# Tuning a minibinder against a Dyadobacter SRPBCC protein

The binder covered a varied surface on its target, an SRPBCC domain-containing protein from Dyadobacter: an aromatic and aliphatic patch formed largely by strands and loops, beside helices bearing exposed glutamates. The 77-residue minibinder met this surface with four helices, the last lying against the nonpolar patch.

Target sequence: MDQPLFVTNSITINAPAPAVWDALVNPEKTKQYMFGCEAISTWQPGDELLWKGVADGQEVVYVKGNVISIDQGKRLEYTTFDPNDASMEDVAENHLHVIYELREENGQTILTASQGDFATVARGKDRYEEVFNGGLGWTPMLEKIKAMLES

Starting binder sequence: SEERLERLREKYRRYVRELERRREEAREAGDEEELEIVERLLRRVRRDPLFAILMGVEGPRPPSTPEEIREFIVVKQ

All structures and outcomes here were predicted by a structural model, so they are plausible but untested. Each mutant was made from the baseline, the best design up to that point, and compared with it. All changes were in the binder.

## 1. V45A+Q77D

V45 in helix 2 grazed target N133, while the terminal Q77 touched target V131 and made a backbone hydrogen bond to R127. The mutant scored far below the baseline and had no reliable binding position. An added negative charge near target D126 and E130 may have been unfavorable, although V45A could also have contributed.

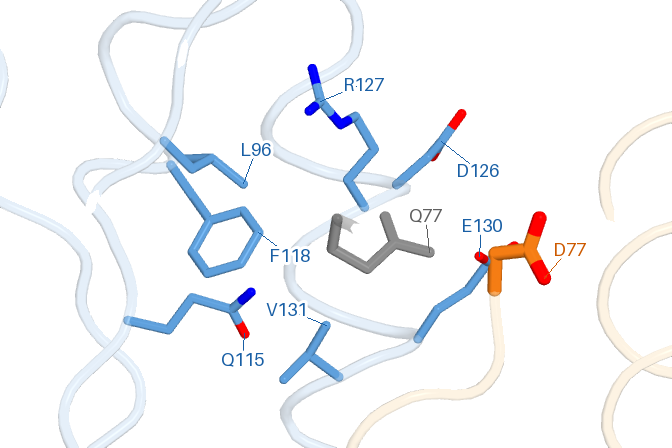
Q77D overlaid on the earlier pose, with the old side chain gray, the new one orange, and target residues including D126, R127, E130 and V131 blue. The close-ups each come from a single predicted structure, whose polar contacts are dashed; the description keeps to bonds found in a majority of the models.

## 2. R4M+Y12W

In helix 1, R4 formed a salt bridge with target E143 near the like-charged K146, and Y12 rested on target L136. The predicted effect was strongly negative, leaving the binder's placement uncertain. Methionine cannot form that bridge, and tryptophan may have been too bulky.

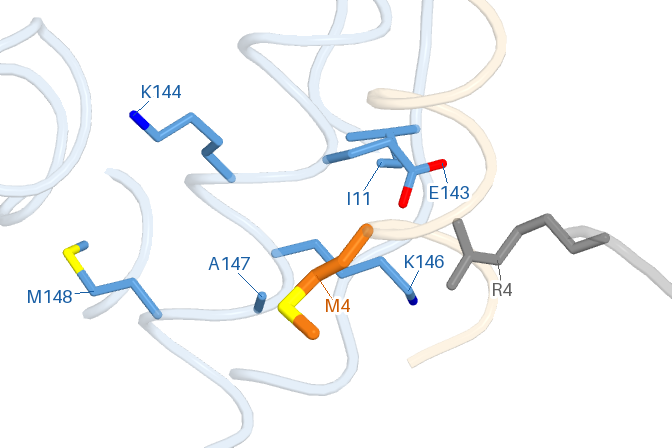
R4M overlaid on the earlier pose, near target I11, E143 and K146.

## 3. K11Y+R70F

K11 in helix 1 touched target L136, and R70 in helix 4 lay against target Y62 while pairing with D82. This pair scored far below the baseline, with no dependable interface to inspect. Losing the salt bridge was one plausible cause, but the two changes were not separated.

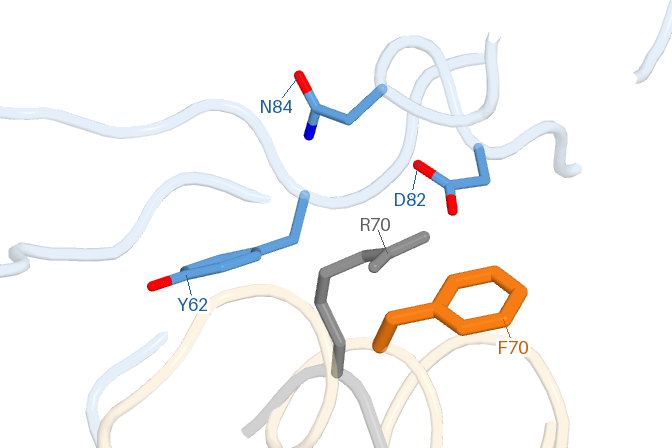
R70F beside target Y62, D82 and N84.

## 4. R4H+D48Y

R4 paired with target E143, while the loop residue D48 touched target P140. The predicted effect was sharply negative, and no clear binding arrangement emerged. Histidine, shorter and mostly neutral, probably replaced arginine poorly, though a large ring at position 48 may also have interfered.

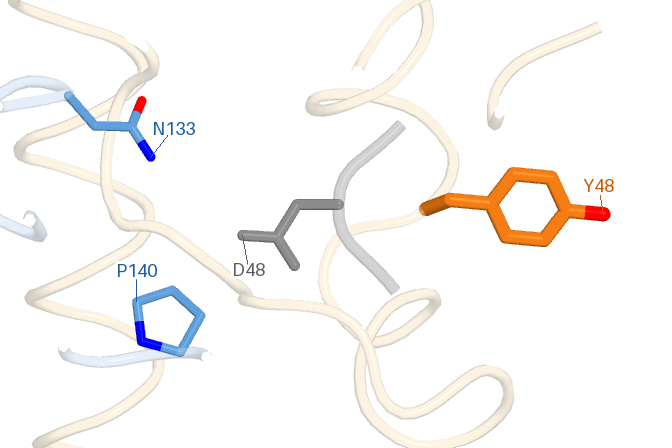
D48Y overlaid on the earlier pose, near target N133 and P140.

## 5. R70K+Q77E

R70 contacted target Y62 and D82, and Q77 met target R127 and V131. The mutant scored far below the baseline and could not be placed reliably. Both changes look conservative, but lysine's shorter reach or glutamate's negative charge could have upset the fit.

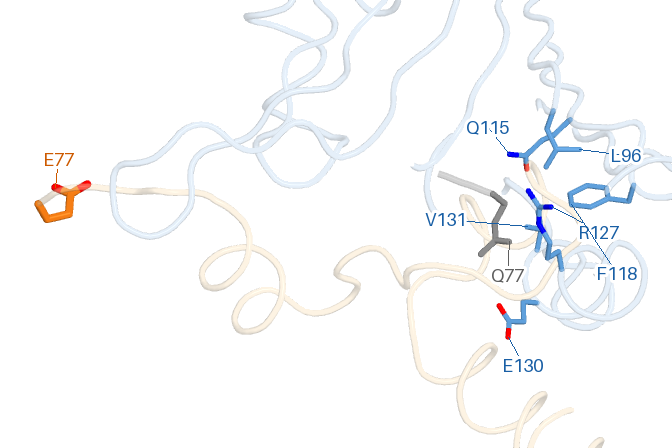
Q77E overlaid on the earlier pose, near target R127, E130 and V131.

## 6. F72H

F72 in helix 4 leaned on target F35. The predicted effect was neutral, and the baseline was retained. H72 still touched F35, suggesting that a smaller, more polar ring could serve. Elsewhere, binder R44 gained a hydrogen bond to target N133 and binder V74 reached target M141, while D48 left target P140.

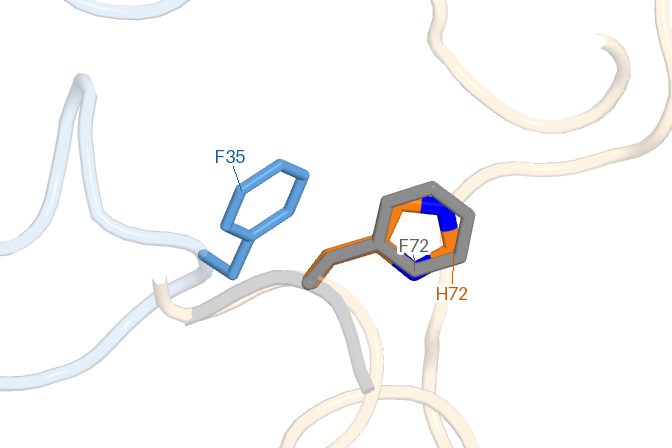
F72H beside target F35.

## 7. Y15R+I73R

Y15 in helix 1 covered target N133 and G134, and I73 in helix 4 touched target M34 and C37. The result fell far below the baseline, without a trustworthy complex. Putting a charge against the nonpolar patch was probably costly, although Y15R may have shared the blame.

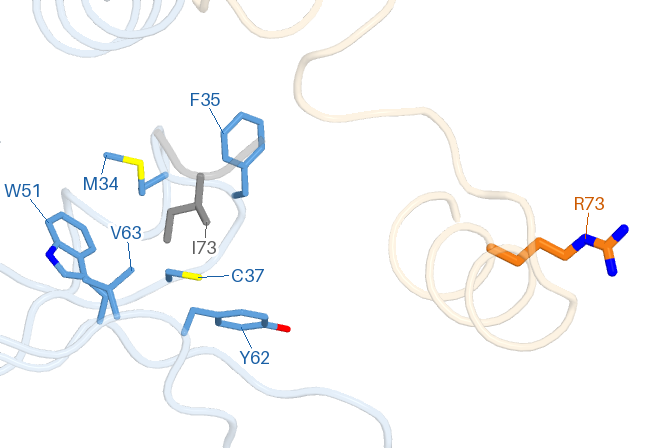
I73R overlaid on the earlier pose, near target M34, F35, C37 and W51.

## 8. K11L+R22L

Along helix 1, K11 contacted target L136 and R22 formed a salt bridge with target E129. The predicted effect was strongly negative, and the binding position was unresolved. Removing two positive charges may have weakened the modelled attraction to this acidic region.

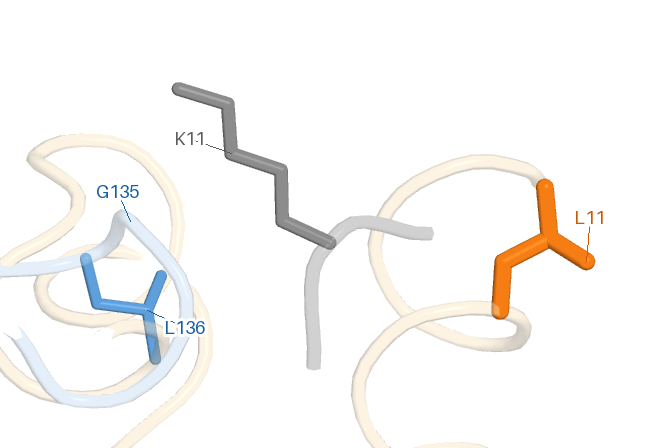
K11L overlaid on the earlier pose, near target G135 and L136.

## 9. I73M+K76Q

In helix 4, I73 touched target M34 and C37, while K76 lay against target V63 and D82. The mutant scored above the baseline and replaced it.

M73 kept both contacts and added target F35, W51, Y62 and V63. Q76 faced target M34, F35 and M141. The neighboring binder residues also rearranged: V74 lost its backbone hydrogen bond to target Q115, V75 traded target W51 for V131, and Q77 reached target M34. Flexible methionine plausibly filled the patch better than branched isoleucine, but the gain belonged to the pair.

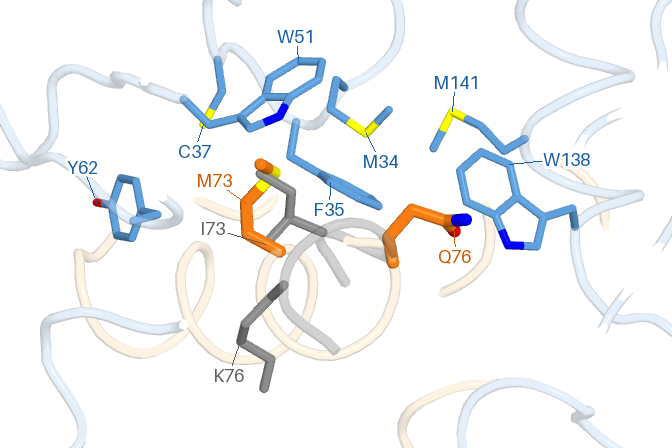
I73M+K76Q among target M34, F35, C37, W51, Y62 and M141.

## 10. Y15F+Q77E

Y15 covered target N133 and G134. In the new baseline, Q77 nestled against target M34 and V63, hydrogen-bonded to W51 and Y78, and made backbone hydrogen bonds to T80 and Q115. The predicted effect was strongly negative, with no credible placement. Glutamate lacks glutamine's side-chain hydrogen-bond donor, and its charge probably suited these surroundings poorly, though Y15F also removed a hydroxyl.

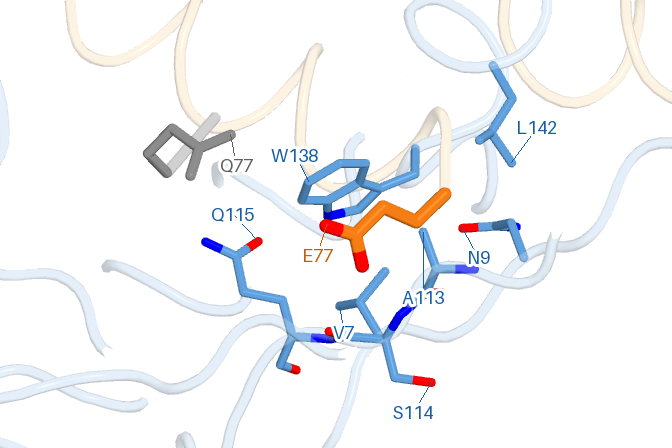
Q77E overlaid on the earlier pose, near target Q115, W138 and L142.

## 11. V45A+P66G

V45 lightly brushed target N133, and P66 in helix 4 touched target A55. The mutant scored below the baseline. A45 had no consistent target contact and G66 only skimmed target A55 and Y62, although binder F51 gained target L136 and P140. Glycine may have loosened the start of the helix, or alanine the packing around helix 2.

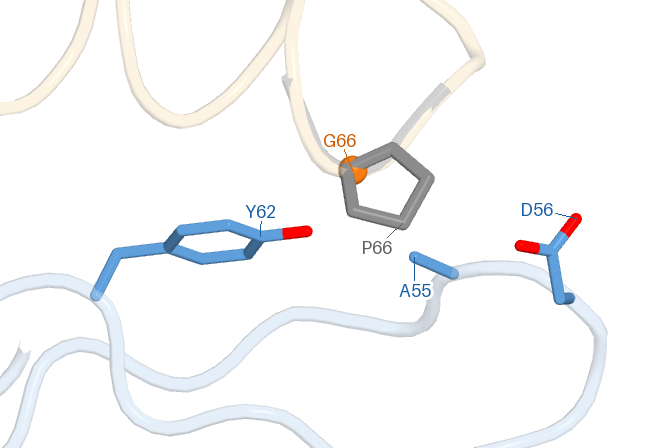
P66G beside target A55, D56 and Y62.

## 12. Y15F+D48M

Y15 lay on target N133 and G134, while D48 no longer had a stable target contact. The predicted effect was negative. F15 kept both contacts and M48 reached target P140, so the contacts did not explain the decline. Because this mutant kept a defined interface despite Y15F, Q77E was the likelier cause of the larger loss in mutant 10.

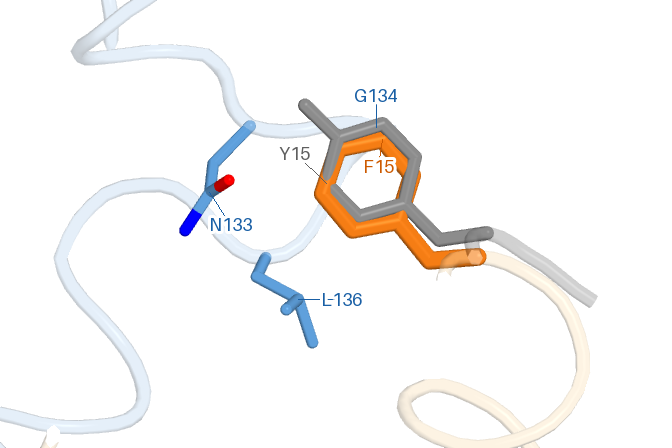
Y15F beside target N133, G134 and L136.

## 13. I69F

I69 in helix 4 rested against target Y62. This single change scored below the baseline. F69 reached target M34, F35, C37, W51 and V63, but the binder shifted. Despite other new contacts, its P66, R70 and F72 lost target A55, N84 and F35, respectively. The ring probably competed for the patch that M73 already occupied.

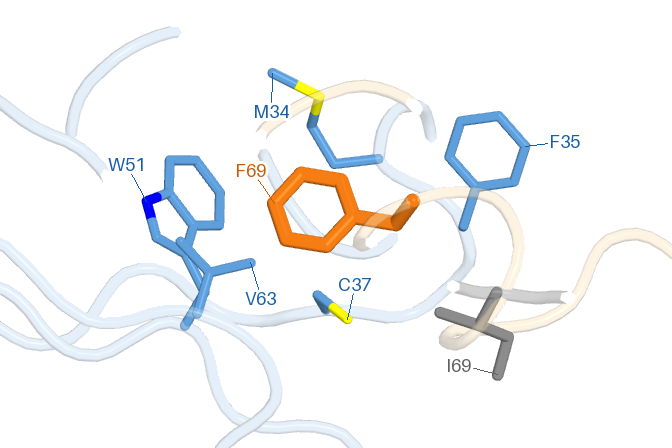
I69F with the old binder overlaid on the new pose, near target M34, F35, C37, W51 and V63.

## 14. L8E+L41R

L8 in helix 1 touched target T139, and L41 in helix 2 lay against target E129 and E130. The predicted effect was positive, and both changes entered the baseline. E8 still touched T139, and R41 contacted E129. Binder F51 gained target N133, L136 and P140, while R22 lost its bridge to target E129. Arginine plausibly suited the acidic surface better, but this mutant could not apportion the credit.

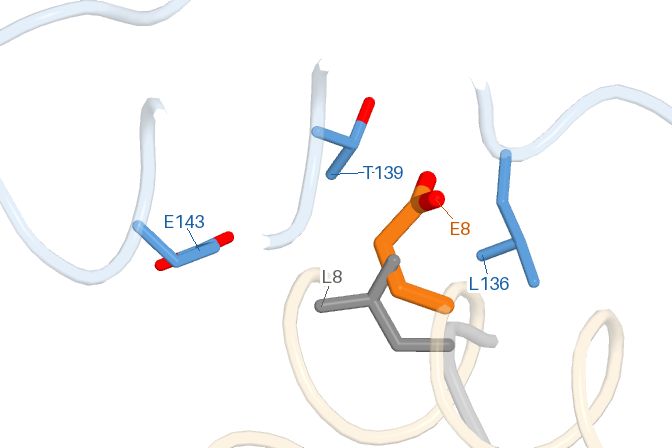
L8E beside target L136, T139 and E143.

## 15. E8L

This change restored leucine where E8 touched target T139, leaving R41 in place. It scored below the baseline, so E8 stayed. L8 contacted target E143, and binder Y15 and R44 gained hydrogen bonds to target N133. However, P49 and L50 in helix 3 lost target F35, and L50 also lost M141. Glutamate therefore helped in this background, perhaps indirectly by influencing how the helices sat.

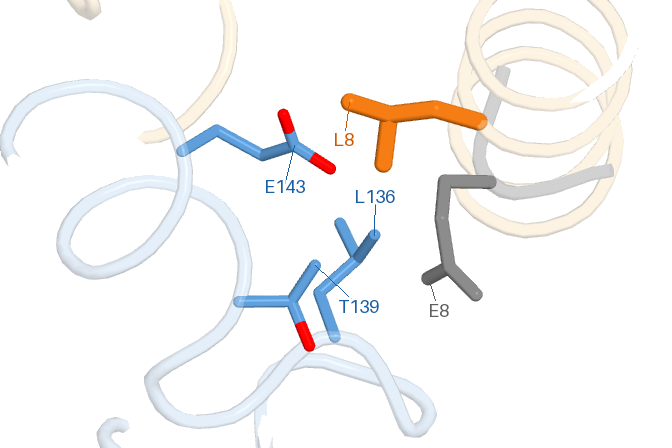
E8L beside target L136, T139 and E143.

## 16. V45I

V45 in helix 2 made only glancing contact with target N133. The predicted effect was positive, and the mutant became the baseline. I45 also just grazed N133, so target contacts offered no explanation. Better packing within the binder was possible, consistent with the declines of both mutants carrying V45A.

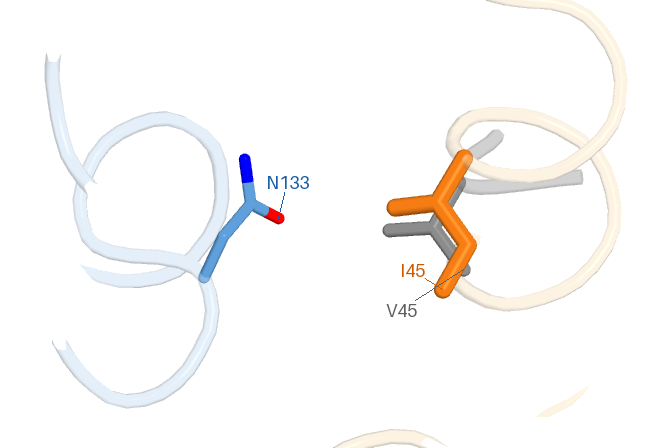
V45I beside target N133.

## The resulting design

The best design carried L8E+L41R+V45I+I73M+K76Q. It scored far above the starting binder and had a confidently predicted interface.

Final binder sequence: SEERLEREREKYRRYVRELERRREEAREAGDEEELEIVERRLRRIRRDPLFAILMGVEGPRPPSTPEEIREFMVVQQ

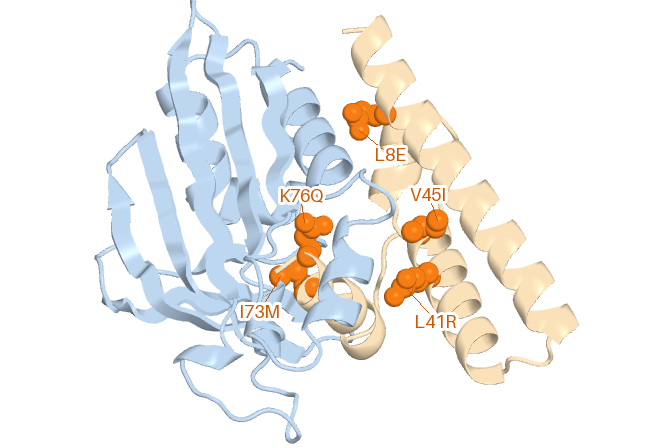
The final complex, with the target pale blue, the binder pale orange, and side chains that differ from the start as orange spheres.

## What this target wants from a binder

The predictions favored a helix 4 tip fitted closely to the patch around target M34, F35, W51 and V63. That meant flexible, nonpolar methionine at binder position 73 together with glutamine at 76, followed by a neutral, hydrogen-bonding glutamine at 77. Binder P66, I69 and R70 supported this region, the last pairing with target D82, while position 72 accepted phenylalanine or histidine.

Along the acidic helices, the favored design placed arginine at position 4 against target E143, and at 40, 41 and 44 against target E130. Binder K11, Y12, Y15 and F51 covered the target loop from N133 to L136, and L50 met target F35, P140 and M141. Single changes favored glutamate over leucine at 8 and isoleucine over valine at 45.

The predictions disfavored phenylalanine at 69. With less certainty, because the changes came in pairs, they also argued against an acid at 77, arginine at 73, smaller residues at 45 or 66, and replacing R4, K11, Y15 or R70.